Scientist: The target is the high-potential iron-sulfur protein from Verrucomicrobiota: MNNRRQFLSRLVAGVPATMAGLAIAQTPPPPPVVKLEESDPVAMALGYKTDTTKVDSTKYPQHKPDQICADCALLTGAVKDGYAPCSAFGNKLVTEKGWCSVYVKRPEPAK

The starting nanobody, numbered sequentially along its chain, is: EVQLVESGGGLVQPGGSLRLSCAASGGTDSSYVLGWFRQAPGKEREFVAAIEIGGDDTAYADSVKGRFTISADNSKNTAYLQMNSLKPEDTAVYYCAKFDEDYNEDWGQGTLVTVSS

Predicted structure:
């Protein structure tokens, strides 16, 4: 995550003597997007489930049924086709109805 | 433009403590999340802890629960990570990240924590 933004910033700084048209800085293609599997070692370590209703609340007593990835603050993109990228998993795609143990509710906009 | 400045890294003996700071500036959000991630050599970056600025939600990775405490000073837009009972496996570059309501993510440059006997 961090390397992508830092890489782009360094590229912009290194382009001399170019007009505003090159202000659209050359960006590398995005890396392939992959869906997070429940069997992924990081997913297992954070208790990720593709369906929040399948979470073992005795193992995760903080879990509540209305907590879902779709409203988690750690998303780095909106839900699309039932999936969204999550920063806790290197921007791998989590399911909108999923959950993990590091869920943090998305901040609401100021009125 | 959002800027994140981490500080507080260093060398510490096992069992010791360090406090990391992450100061956020340049944003316009009234509510957002600051998080800590870490990356050890040869490993993937992993989530450590996060705190809601403007609220009181927190989250911790299981590997640091009970040892690390995240807190915030909302008036300074700063999050702190108190790291107690440090172990050699906590050695990593610790990155602060900011997450806002529009799915933006911003990252600091990192601060090195070395836990060595």

Colleague: Every structure and binding change here is a computational prediction, not a measurement.

Scientist: In the binder's CDR3, Phe99 packs against target Leu74 and Ser87. What does Phe99Asp do?

Colleague: It is predicted to destabilize the complex severely, and no reliable binding pose emerges. A short, charged side chain probably cannot replace an aromatic ring against leucine. The starting design remains the running best.

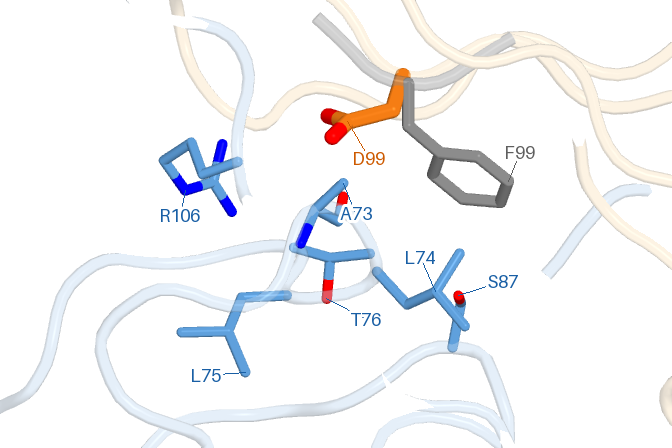
Phe99Asp laid onto the earlier pose near target Leu74 and Ser87, with the old side chain gray, the new one orange and target residues blue. Dashes in these pictures mark polar contacts in a single prediction; the description keeps to bonds found in a majority of the models.

Scientist: Binder Ala59, in CDR2, rests on target Val102. How about Ala59Lys?

Colleague: The variant is predicted to bind more tightly and becomes the running best. Lysine lies along target Val102, Tyr103 and Val104 and hydrogen-bonds to that tyrosine's backbone, so its reach and polar tip probably both help. Meanwhile, the hydrogen bond to target Arg106 passes from the backbone of binder Asp100 to the binder's own Tyr103.

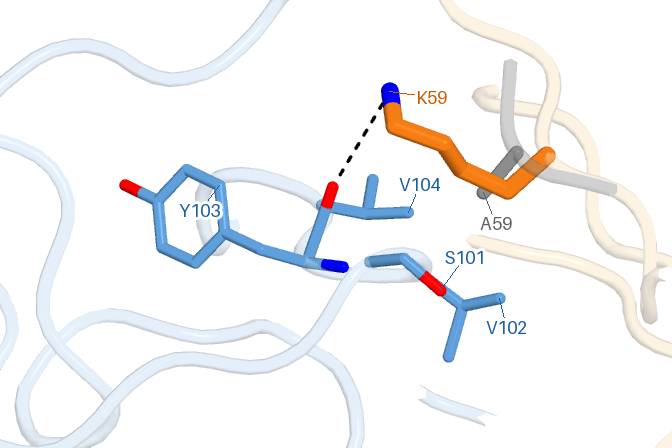
Ala59Lys beside target Val102, Tyr103 and Val104.

Scientist: Binder Glu101, in CDR3, only grazes target Arg106, Pro107 and Pro109. What happens with Glu101Val?

Colleague: That is expected to reduce affinity, so it is dropped. Valine packs on both prolines and binder Phe99 reaches target Thr76, but the pose shifts. Binder Lys59 stops packing on target Tyr103, and binder Tyr103 loses its hydrogen bond to target Arg106. These losses may outweigh the gains.

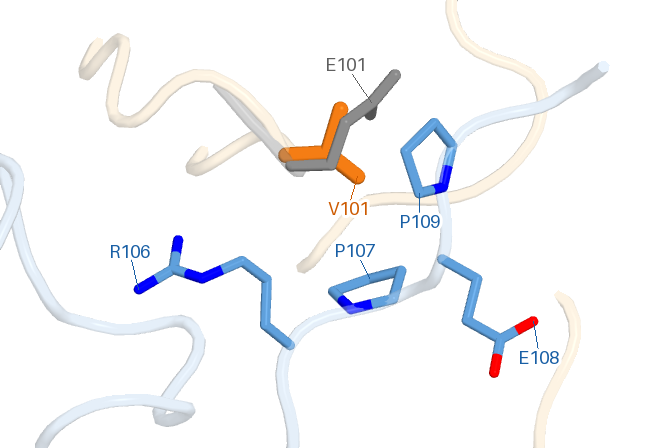
Glu101Val near target Arg106, Pro107 and Pro109.

Scientist: In CDR1, binder Ser31 brushes target Pro107. And Ser31Tyr?

Colleague: Weaker binding is predicted, and serine stays. The tyrosine does pack on the proline, normally a favorable pairing, so the contacts don't explain the loss.

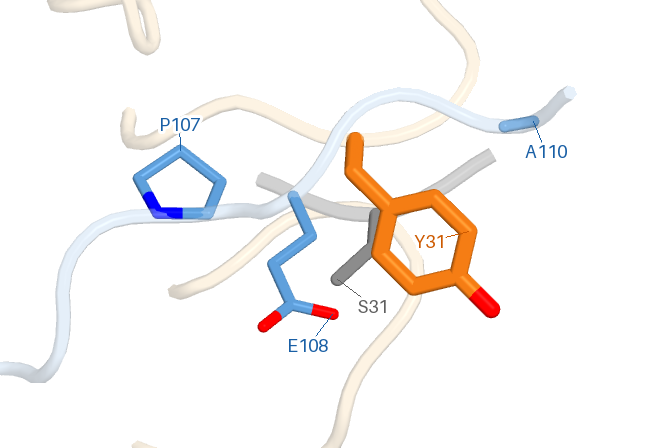
Ser31Tyr near target Pro107 and Glu108.

Scientist: Binder Glu105, in CDR3, packs on target Thr76. What comes of Glu105Asp?

Colleague: It is predicted to stabilize the complex and joins the running best. Aspartate keeps both the charge and the Thr76 contact. A shorter side chain may give up less freedom on binding, though the contacts show no clear cause.

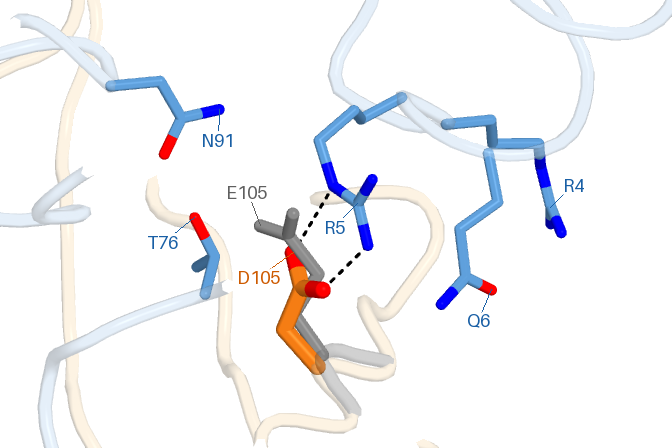
Glu105Asp with target Thr76 and Asn91 among the surrounding residues.

Scientist: This round pairs Tyr32Phe in CDR1 with Asp57Arg in CDR2. Binder Tyr32 skims target Pro107, while Asp57 lightly touches target Tyr103, Val104 and Lys105.

Colleague: Together they are expected to reduce affinity, and neither is kept. Phe32 still only skims the proline, and Arg57 packs on target Lys105. Binder Val33 gains contact with target Pro107 and binder Glu44 forms a salt bridge with target Lys92, but binder Lys59 loses its packing on target Tyr103. Placing arginine beside lysine may be costly, although the two changes can't be separated.

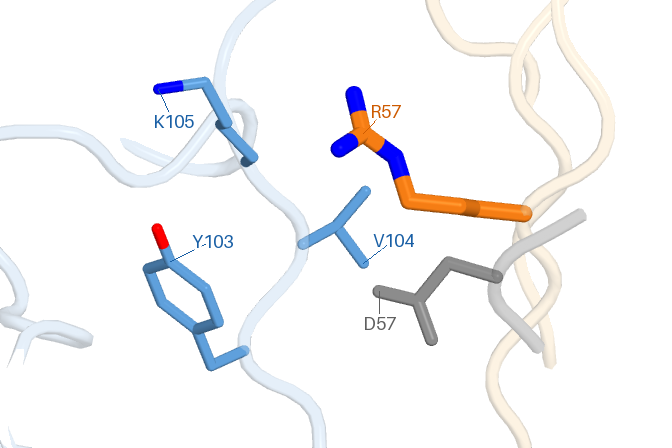
Asp57Arg beside target Tyr103, Val104 and Lys105.

Scientist: Back to binder Phe99, against target Leu74 and Ser87. What about Phe99Met?

Colleague: The complex is predicted to be strongly destabilized, with no dependable pose, so phenylalanine stays. Methionine is hydrophobic but flexible, which suggests that this site needs the ring's flat, rigid shape as well as its nonpolar character.

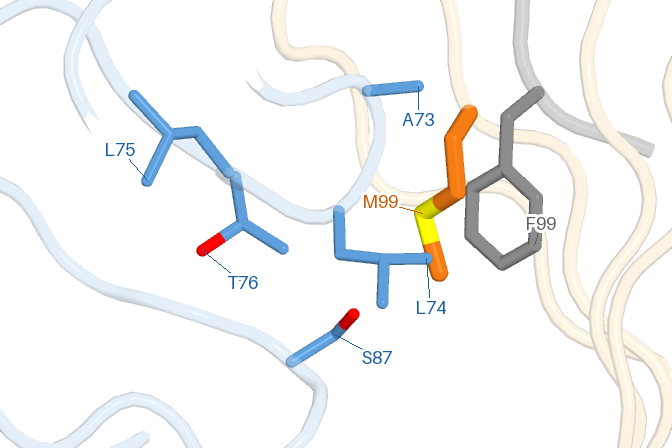
Phe99Met near target Leu74 and Ser87.

Scientist: In the running best, binder Glu101 packs on target Pro109. How does Glu101Ser fare?

Colleague: It is expected to enhance affinity and is carried forward. Serine keeps the Pro109 contact. Shedding a negative charge near target Glu108 may help, but valine did that too, so charge can't be the whole story. Valine's branching may suit this loop less well.

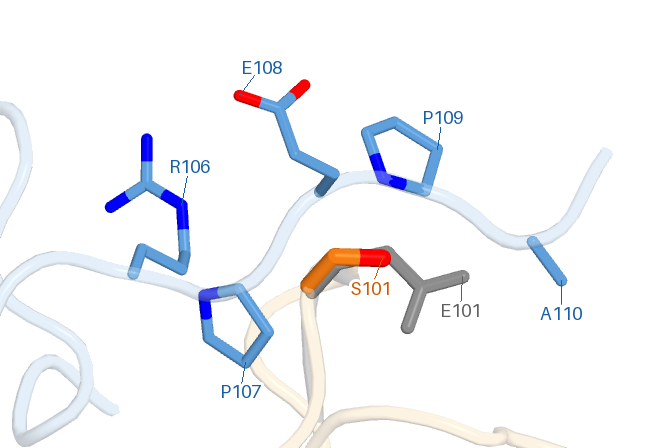
Glu101Ser beside the target stretch from Arg106 to Ala110.

Scientist: Now Leu34Met in CDR1 comes with Glu52Ser in CDR2. Neither original binder residue has a lasting contact with the target.

Colleague: The pair is predicted to bind more tightly, and both enter the running best. Met34 makes no stable contact either, Ser52 just brushes target Val104, and binder Ser101 now also packs on target Pro107. The loops may settle better against the target, but neither change can take the credit alone.

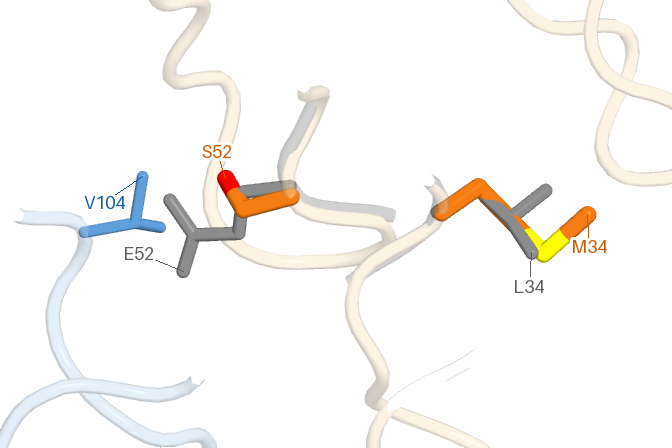
Glu52Ser and Leu34Met, shown with target Val104.

Scientist: Binder Asp102, in CDR3, has no persistent target contact. Does Asp102Asn matter?

Colleague: Predicted affinity is essentially unchanged, so the running best stands. Asparagine doesn't engage the target either, and the charge here seems to count for little.

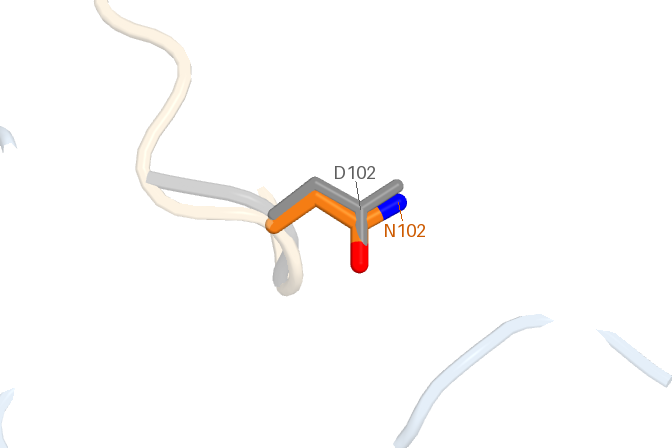
Asp102Asn, with no target residue close enough to be drawn.

Scientist: Binder Ser101 sits against target Pro107 and Pro109. What follows from Ser101Gly?

Colleague: The complex is predicted to be about as stable as before, and serine is retained. Glycine's backbone hydrogen-bonds to target Arg106, while binder Asp102 packs on target Pro109 and hydrogen-bonds to the backbone of target Ala110. However, position 101 gives up its proline packing, and binder Tyr103 leaves target Thr76. The exchanges appear to cancel.

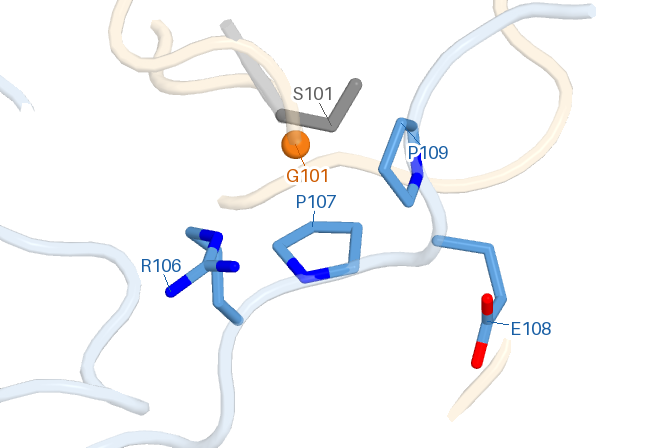
Ser101Gly near target Arg106, Pro107 and Pro109.

Scientist: Binder Tyr103, in CDR3, covers target Leu75, Thr76, Gly77, Ala78 and Arg106, and hydrogen-bonds to that arginine. What about Tyr103Trp?

Colleague: This variant is predicted to bind more weakly and is set aside. Tryptophan keeps most of the packing but loses Thr76 and the hydrogen bond, although the backbone of binder Ser101 picks up one to Arg106. Tyrosine's smaller ring and hydroxyl probably fit this spot better.

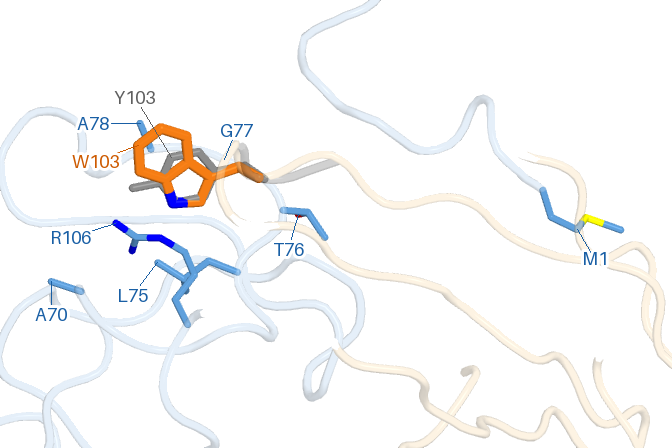
Tyr103Trp among target Leu75, Thr76, Gly77, Ala78 and Arg106.

Scientist: Binder Ser31 lies in light contact with target Pro107 and Glu108. What does Ser31Arg do?

Colleague: No real change in affinity is expected, so it isn't adopted. Arginine only grazes Pro107 and forms no salt bridge with Glu108, which may be why its charge brings nothing.

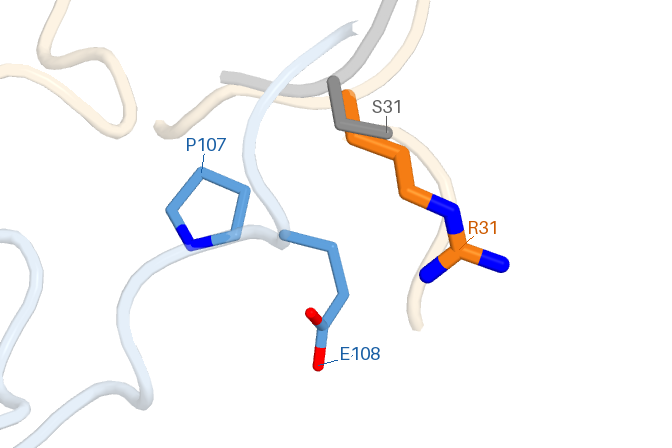
Ser31Arg near target Pro107 and Glu108.

Scientist: Next, Lys59Ala is combined with Asn104Asp in CDR3. Binder Lys59 spans target Val102, Tyr103 and Val104 and hydrogen-bonds to the tyrosine's backbone, while binder Asn104 has no steady partner on the target.

Colleague: A large reduction in affinity is expected, and both are discarded. Alanine reaches only Val102, and Asp104 has no steady partner either. Since lysine helped on its own earlier, its removal probably explains some of the drop, but another negative charge in CDR3 may contribute.

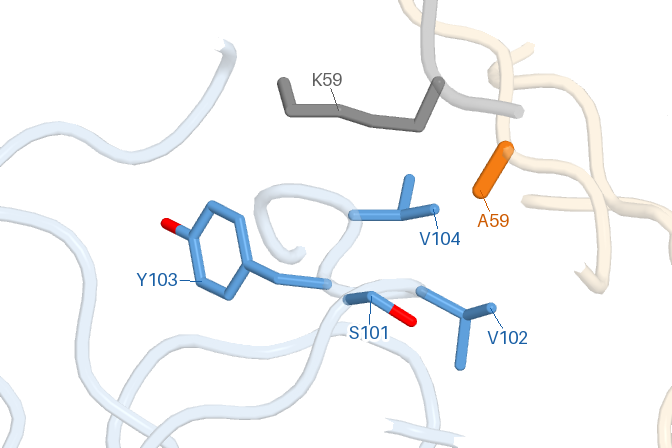
Lys59Ala beside target Val102, Tyr103 and Val104.

Scientist: And Phe99Gln, at the binder position that packs on target Leu74 and Ser87?

Colleague: Far weaker binding is predicted, again without a trustworthy pose, so the running best holds. Charged, flexible hydrophobic and neutral polar replacements all fare badly here, which points to the aromatic ring as an anchor.

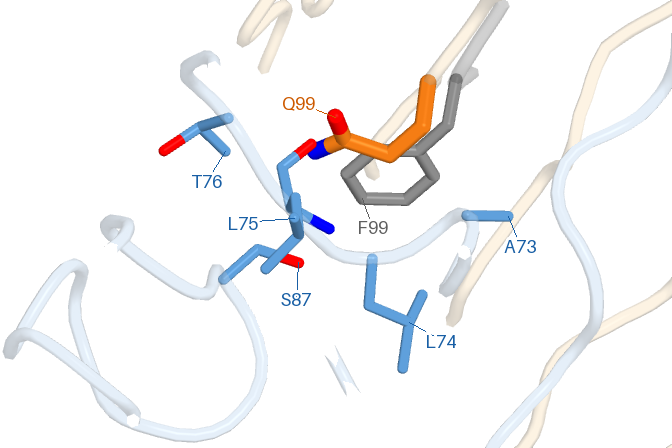
Phe99Gln near target Leu74 and Ser87.

Scientist: Take Ser101Tyr with Asp106His, both in CDR3. Binder Ser101 packs on target Pro107 and Pro109, and binder Asp106 makes no regular target contact.

Colleague: They are predicted to leave stability about level, and neither is carried forward. Tyr101 packs on target Arg106, Glu108 and Pro109, and its backbone hydrogen-bonds to the arginine, while His106 stays unengaged. Binder Tyr103 loses its packing on target Thr76 and its hydrogen bond to Arg106. There seems to be room for a large residue at 101, with gains offset by losses nearby, though the histidine's share is unknown.

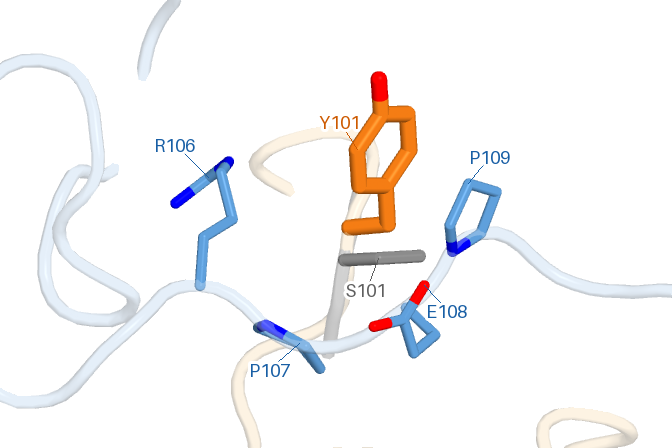
Ser101Tyr alongside target Arg106, Glu108 and Pro109.

Scientist: What about Tyr32Arg in CDR1 with Asp100Gly in CDR3? Binder Tyr32 grazes target Pro107, and binder Asp100 grazes target Arg106 and Pro107.

Colleague: This combination is predicted to destabilize the complex greatly and is not kept. The new residues make the same faint contacts, but packing is lost elsewhere: binder Lys59 on target Tyr103, binder Ser101 on target Pro107, and binder Tyr103 on target Thr76. One or both original residues may hold the loops in shape, and glycine could loosen CDR3, but neither change is isolated.

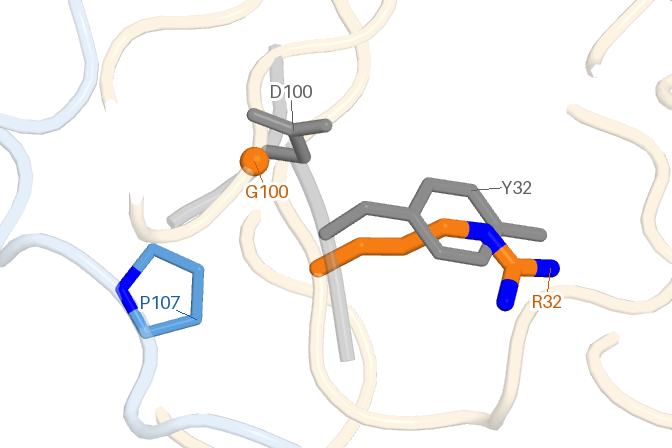
Asp100Gly and Tyr32Arg, shown with target Pro107.

Scientist: Which design comes out best overall?

Colleague: The one carrying Leu34Met, Glu52Ser, Ala59Lys, Glu101Ser and Glu105Asp. It is predicted to bind far more tightly than the starting nanobody, with a confidently modelled interface. Its sequence is: EVQLVESGGGLVQPGGSLRLSCAASGGTDSSYVMGWFRQAPGKEREFVAAISIGGDDTKYADSVKGRFTISADNSKNTAYLQMNSLKPEDTAVYYCAKFDSDYNDDWGQGTLVTVSS

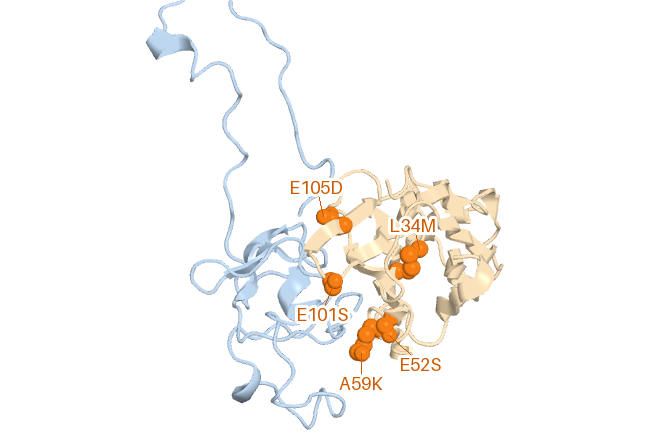
The whole final complex, with the target pale blue, the binder pale orange and side chains that differ from the start as orange spheres.

Scientist: So what does this target want from a binder?

Colleague: The predictions favor aromatic side chains against its loops: binder Phe99 on target Leu74 and Ser87, and binder Tyr103 across target Leu75 to Ala78, with a hydrogen bond to Arg106. They also favor lysine at binder position 59, long enough to follow target Val102 to Val104 and bond to the backbone. Serine suits binder position 101 beside target Pro107 and Pro109, with glycine about equal, and the shorter acid, aspartate, suits position 105 against target Thr76. Met34 and Ser52 are supported only as a pair.

Binder Val33 and the framework residues Phe37 and Phe47 add nonpolar packing around target Ala73, Leu74, Ser87, Ala88, Val102 and Val104, though no round varies them.

In the binder, the predictions argue against nonaromatic residues at 99, tryptophan at 103, valine at 101, tyrosine at 31 and shortening Lys59. They also suggest caution with Tyr32, Asp57 and Asp100, whose paired replacements fare poorly despite their faint contacts. Above all, they discourage buying a new contact at the expense of those that binder Lys59 and Tyr103 already make.